User: How can a small binder fit a site that mixes oily side chains with charged ones? The target is the dihydrofolate reductase domain of Plasmodium chabaudi bifunctional dihydrofolate reductase-thymidylate synthase.

Target: DIYAICACCKVLNSNEKAGCFSNKTFKGLGNEGGLPWKCNSVDMKHFSSVTSYVNETNYMRLKWKRDRYMEKNNVKLNTDGIPSVDKLQNIVVMGKASWESIPSKFKPLQNRINIILSRTLKKEDLAKEYNNVIIINSVDDLFPILKCIKYYKCFIIGGASVYKEFLDRNLIKKIYFTRINNAYTCDVLFPDINEDLFKITSISDVYSSNNTTLDFVIYSK

Starting minibinder: MKKFAFTRILLLAFAKILNIDDEDLDEAQEIFRQFLKATGNSDPSPDDFLDYYEKVKGIKFDDDDN

A model of the two together, with the target as the first chain:
């Protein structure tokens, strides 16, 4: 199972024209190379917590399902070129631009297996060798990796084009969606969510931080 | 589109050294805005941003503080 995690605000309608369907919907991801909203500690703590949380008991059930699938389908593991990771961690998948936005001293995102989706980036292009970083050239390359490494959950963490590619292929089981309840100018948008496939199945309490309210919803198929 | 963007992923990486609270996050976001103004038309990198951040805060981050 593959999950997405994102935060979106409402988009300011620079014109109040008829035909603007989504003045009240949460689609805003970015503006002018940054976040449209003031950074919010409640959202950032949630992002950090969800992407780092593991449960050993639930992992044993997931491992059993994965092992049974491998046996039934006679799948042979090929671990050549795949880092050995002994500690149970989540996978985070990000695009090249997202990876390149991280200062060298802070690469990779700690306590997580980092997968970079890029058609052009090669392992030789990395400034140093990392034990917990994997480069894939296409979304299809993700599936063999998910069958052969130890992990708890796999999260798509952005950017917009990476979210779109996984959603368009119908690969996302759940979306962890933070709703920033204010409207801002945005030039980067989250892809449309097919509401025939995805329903909101969980809504958190409302939180207040930095003069903005937010909540956490889960979209599920 | 700019090569370097101030994103939630960048902020998650900074959480290695930041307390995740509104004051520290607000300050980081403002320092980024100041950094972009200071660079003008140059092509800044995230390492350039970290150097700028260290300078403004009067601090130095080490690779090996575990």

Reply: It has to cover nonpolar surface while giving buried polar groups partners to replace water. Every structure and binding effect here is computed, not measured. Each trial mutates the baseline, the best binder so far.

User: What does F6N+L50M do?

Reply: Loop residue F6 forms a backbone hydrogen bond with target G33, and L50 in helix 3 rests on target P103, K105 and F106. The pair is predicted to bind more weakly. No reliable pose emerges, so the cause is unclear.

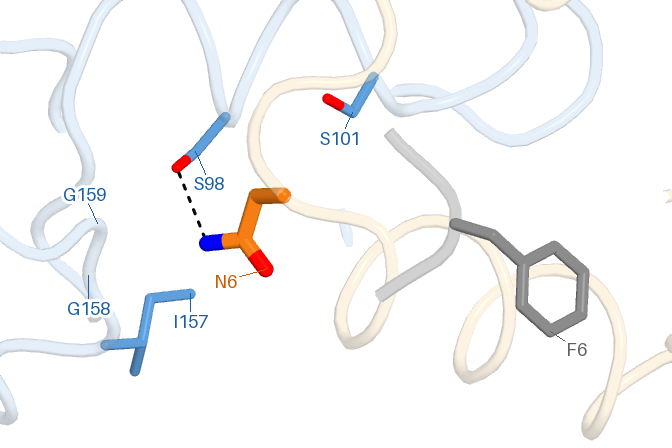
F6N near target S98, S101 and I157, with the old binder overlaid on the new pose: old side chain gray, new orange, target blue. These views use one predicted model apiece and draw its polar contacts as dashes; the text follows the consensus of the predictions, so the two can differ.

User: And A13L+L50V?

Reply: A13 in helix 1 touches target I102, and L50 covers the patch around target P103. This variant is predicted to bind far more weakly. Its placement is uncertain, though enlarging one side chain while shortening another may spoil the fit.

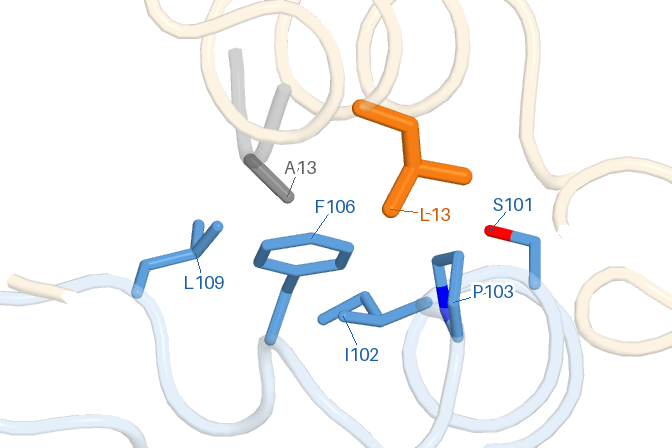
A13L near target I102, F106 and L109.

User: What about A13L+F32W+F61V?

Reply: A13 meets target I102, F32 in helix 2 grazes target G33, and loop residue F61 contacts target K105 and F106. The prediction is that it binds more weakly. L13 adds target F106 and L109, W32 covers target G33 and G34, and V61 keeps the old contacts. However, binder L12 loses target L109, so L13 may crowd its neighbor.

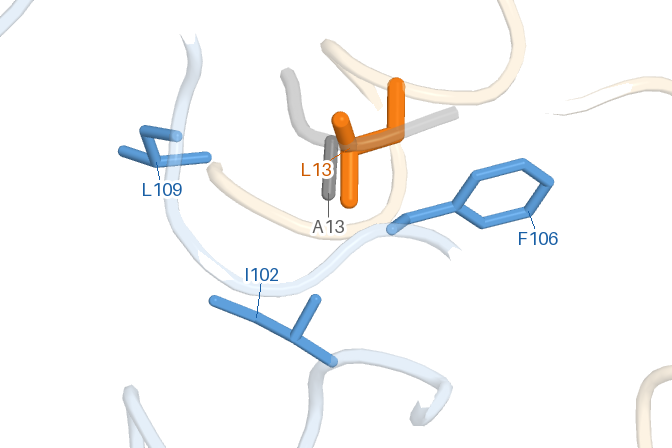
A13L with target I102, F106 and L109.

User: How does R8W+D22E fare?

Reply: R8 in helix 1 lies against target A7, L35, M44 and F47 and forms a salt bridge with target D43. D22 in helix 2 hydrogen-bonds to target S41 and S209. The mutant is predicted to bind far more weakly. It has no dependable pose, but tryptophan's inability to replace the salt bridge is a plausible cause.

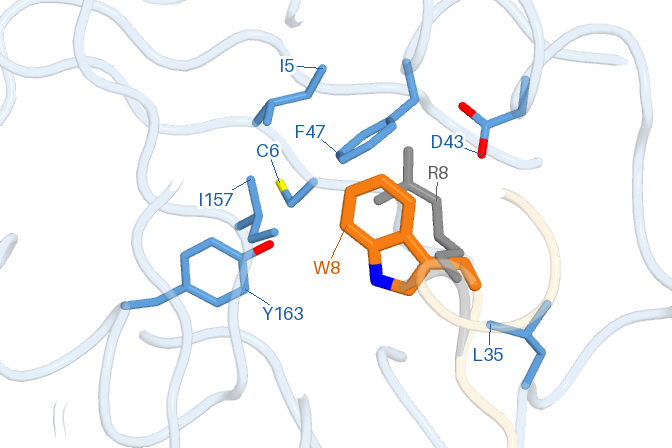
R8W near target L35, D43 and F47.

User: What happens with A15M+D26E+F61V?

Reply: A15 in helix 1 has no lasting contact, D26 in helix 2 pairs with target K38 and N210, and F61 meets target K105 and F106. This combination is predicted to bind more tightly and becomes the baseline. M15 reaches target M44, E26 keeps target N210 but loses the salt bridge to target K38, and V61 adds packing against target K105. Extra nonpolar burial may help, though no mutation is isolated.

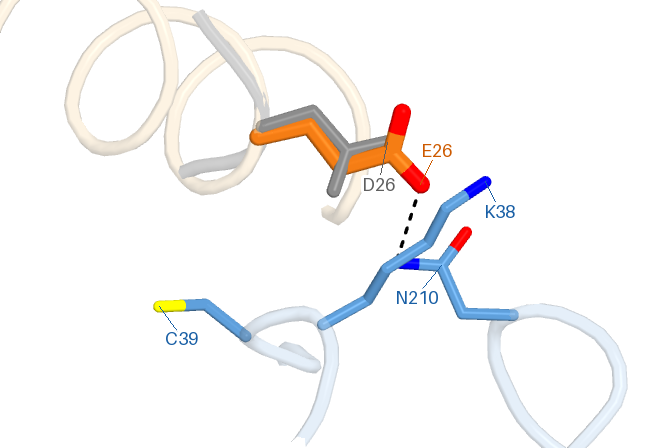
D26E with target K38, C39 and N210.

User: And L10P+L12M?

Reply: In helix 1, L10 touches target P103, while L12 sits among target F47, S48, L109 and R112. It is predicted to bind about as tightly, so the baseline stays. P10 shifts to target S101, and M12 keeps leucine's partners, suggesting that this pocket accepts either nonpolar side chain.

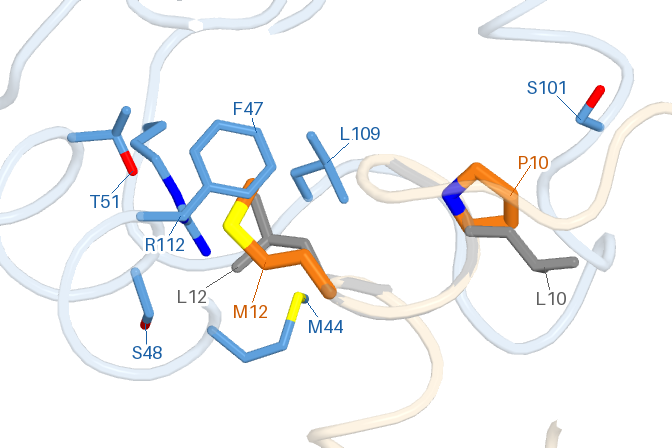
L10P+L12M with target F47, S48, S101 and L109.

User: What does K16E+I17A change?

Reply: K16 in helix 1 hydrogen-bonds to the backbone of target K105 and touches target F106 and Q110. I17 also touches target F106. Predicted binding is essentially unchanged, and neither mutation is kept. E16 bonds to target S48 and R112, while A17 still reaches target F106. The new polar contacts may offset those lost.

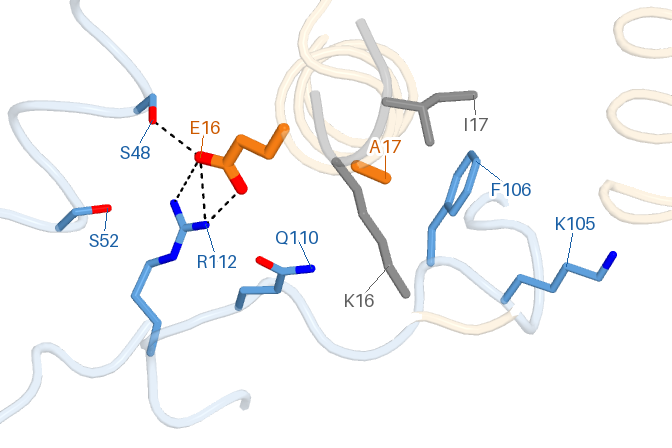
K16E+I17A with target S48, K105, F106 and R112.

User: How about A5L+P46A+D64P?

Reply: Loop residue A5 touches target G33, P46 in helix 3 meets target S101, I102 and P103, and D64 in the tail has no steady partner. The variant is predicted to bind about equally well and is set aside. L5 and A46 preserve their contacts, which may explain the tolerance, while P64 reaches target K105 and F106.

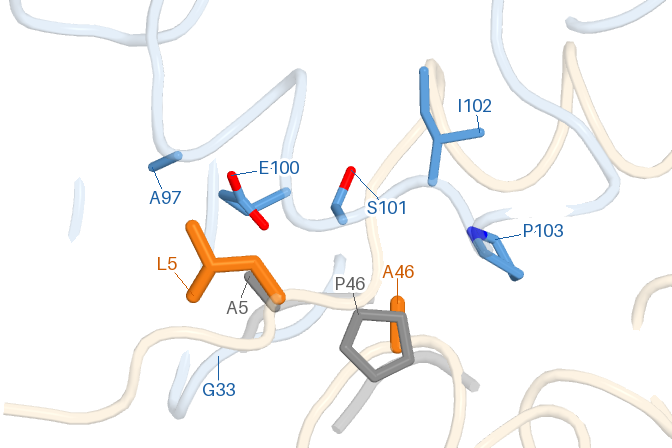
A5L+P46A with target G33, S101, I102 and P103.

User: And R8Y+L10Q+D47H?

Reply: R8 pairs with target D43, L10 touches target P103, and D47 in helix 3 hydrogen-bonds to target S104. This design is predicted to bind far more weakly. Its contacts cannot be assigned confidently, though losing arginine's charge is again a suspect.

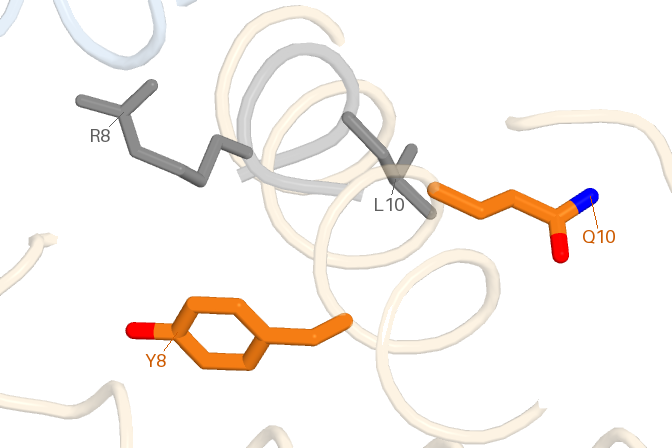
R8Y+L10Q, with the old binder overlaid on the new pose and no target residue near enough to draw.

User: What comes of I9L+L12R+L50V?

Reply: I9 in helix 1 nestles among target residues including M94, I102 and I157. L12 lies by target F47 and R112, and L50 covers target P103. The trio is predicted to bind far more weakly. No trustworthy pose results, but arginine may be costly in a largely nonpolar pocket beside another positive charge.

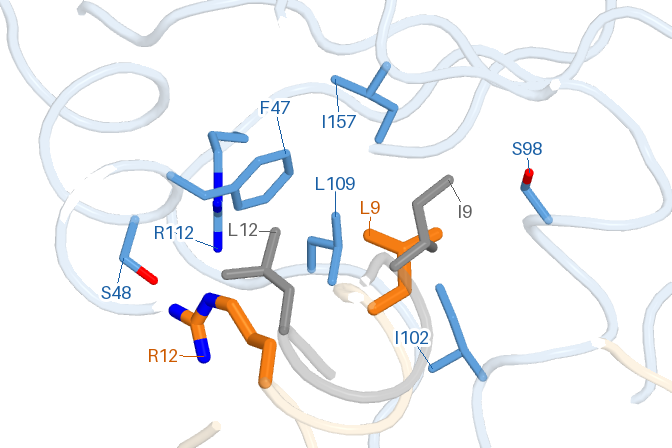
I9L+L12R near target F47, I102, R112 and I157.

User: What about L12M+F32W+P46A?

Reply: L12 occupies that same pocket, F32 grazes target G33, and P46 meets target S101 through P103. Predicted to bind slightly more tightly, this becomes the baseline. M12 and A46 retain their partners, while W32 spreads over target G33 and G34. A broad ring may suit exposed glycine backbone, though F32W also appears in a design predicted to bind more weakly.

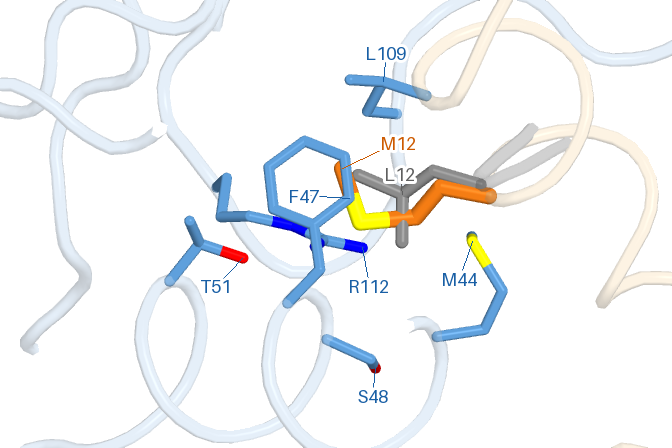
L12M with target F47, S48, L109 and R112.

User: And I17L+D22N+E26A?

Reply: I17 touches target F106, D22 hydrogen-bonds to target S41, S209 and N210, and E26 now only brushes target K38 and N210. The mutant is predicted to bind more weakly. L17 keeps its contact, N22 loses the bond to target N210, and A26 has no stable partner. Removing negative charge near target K38 may contribute.

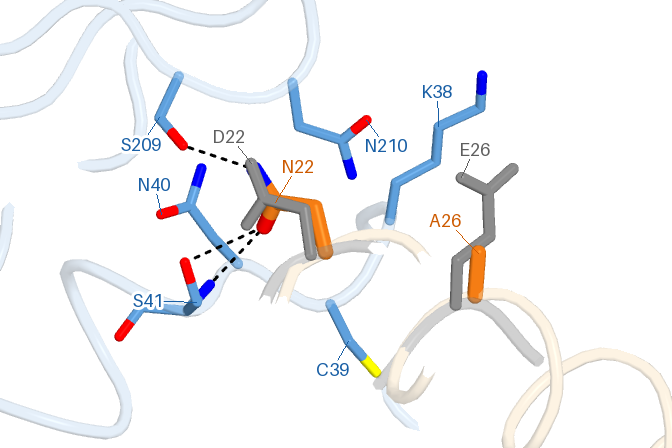
D22N+E26A with target K38, S41, S209 and N210.

User: What does L10P+D65N do?

Reply: L10 rests on target P103, and tail residue D65 has no consistent contact. The pair is predicted to bind more tightly and is carried forward. P10 meets target S101, N65 brushes target K105, and binder I9 gains target F47. Proline near the helix's start may adjust its seating, but the earlier neutral trial with L10P suggests that context or N65 matters.

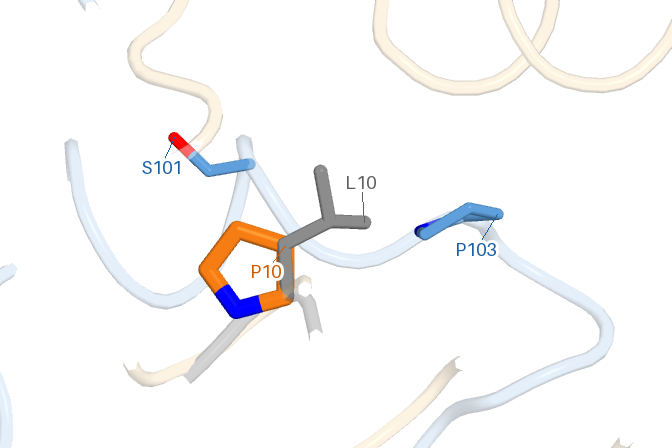
L10P with target S101 and P103.

User: How does I17A+N19G+N66Q fare?

Reply: I17 touches target F106, loop residue N19 has no regular partner, and terminal N66 skims target K105, F106 and Q110. This one is predicted to bind more weakly. A17 keeps its contact, G19 gains none, and Q66 adds a backbone hydrogen bond with target Q110. These contacts don't explain the result, although glycine may loosen the loop.

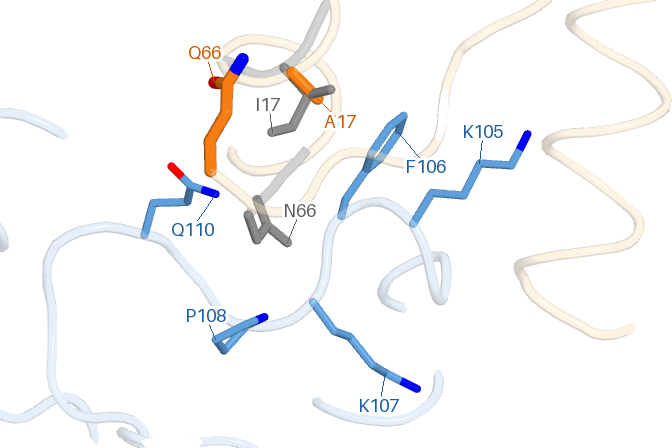
I17A+N66Q with target K105, F106 and Q110.

User: And R8K+I17V+L25I?

Reply: R8 pairs with target D43, I17 touches target F106, and L25 in helix 2 lies on target C39 and S41. The variant is predicted to bind far more weakly, with no convincing pose. Lysine keeps the charge, so arginine's reach and hydrogen-bonding geometry may matter, though the other mutations could contribute.

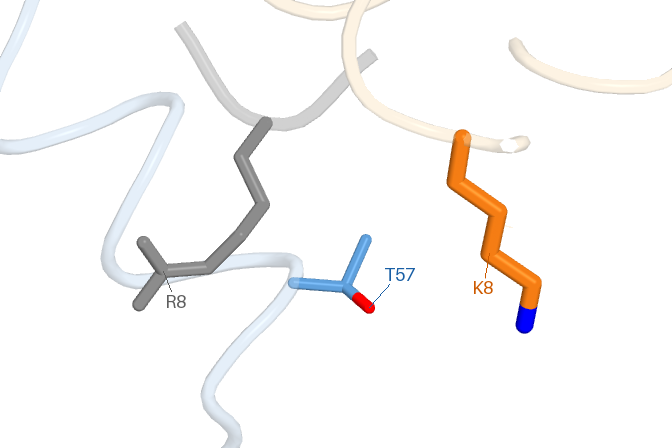
R8K near target T57, with the old binder overlaid on the new pose.

User: Which design is best overall?

Reply: The one carrying L10P+L12M+A15M+D26E+F32W+P46A+F61V+D65N, which is predicted to bind far more tightly than the start.

Final minibinder: MKKFAFTRIPLMAFMKILNIDDEDLEEAQEIWRQFLKATGNSDPSADDFLDYYEKVKGIKVDDDNN

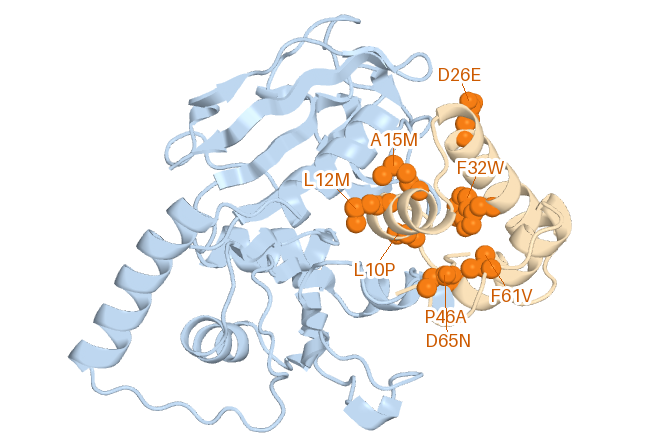
The final complex, with the target pale blue, the binder pale orange and mutated side chains as orange spheres.

User: What does this target want from a binder?

Reply: The predictions favor a first helix that offers R8 to target D43 amid nonpolar packing: I9 against target I102 and I157, methionine or leucine at 12 by target F47, and M15 on target M44. Proline fits at 10. In helix 2, they favor acids at 22 and 26 near target S41 and K38, with W32 over target G33 and G34. Binder Q29 and D47 hydrogen-bond to the target backbone, while binder F14, I17, L50 and V61 cover target F106.

They disfavor designs that replace R8 or L50, put arginine at 12 or leucine at 13, or neutralize both 22 and 26. Because every trial combines mutations, these preferences for individual positions remain inferences.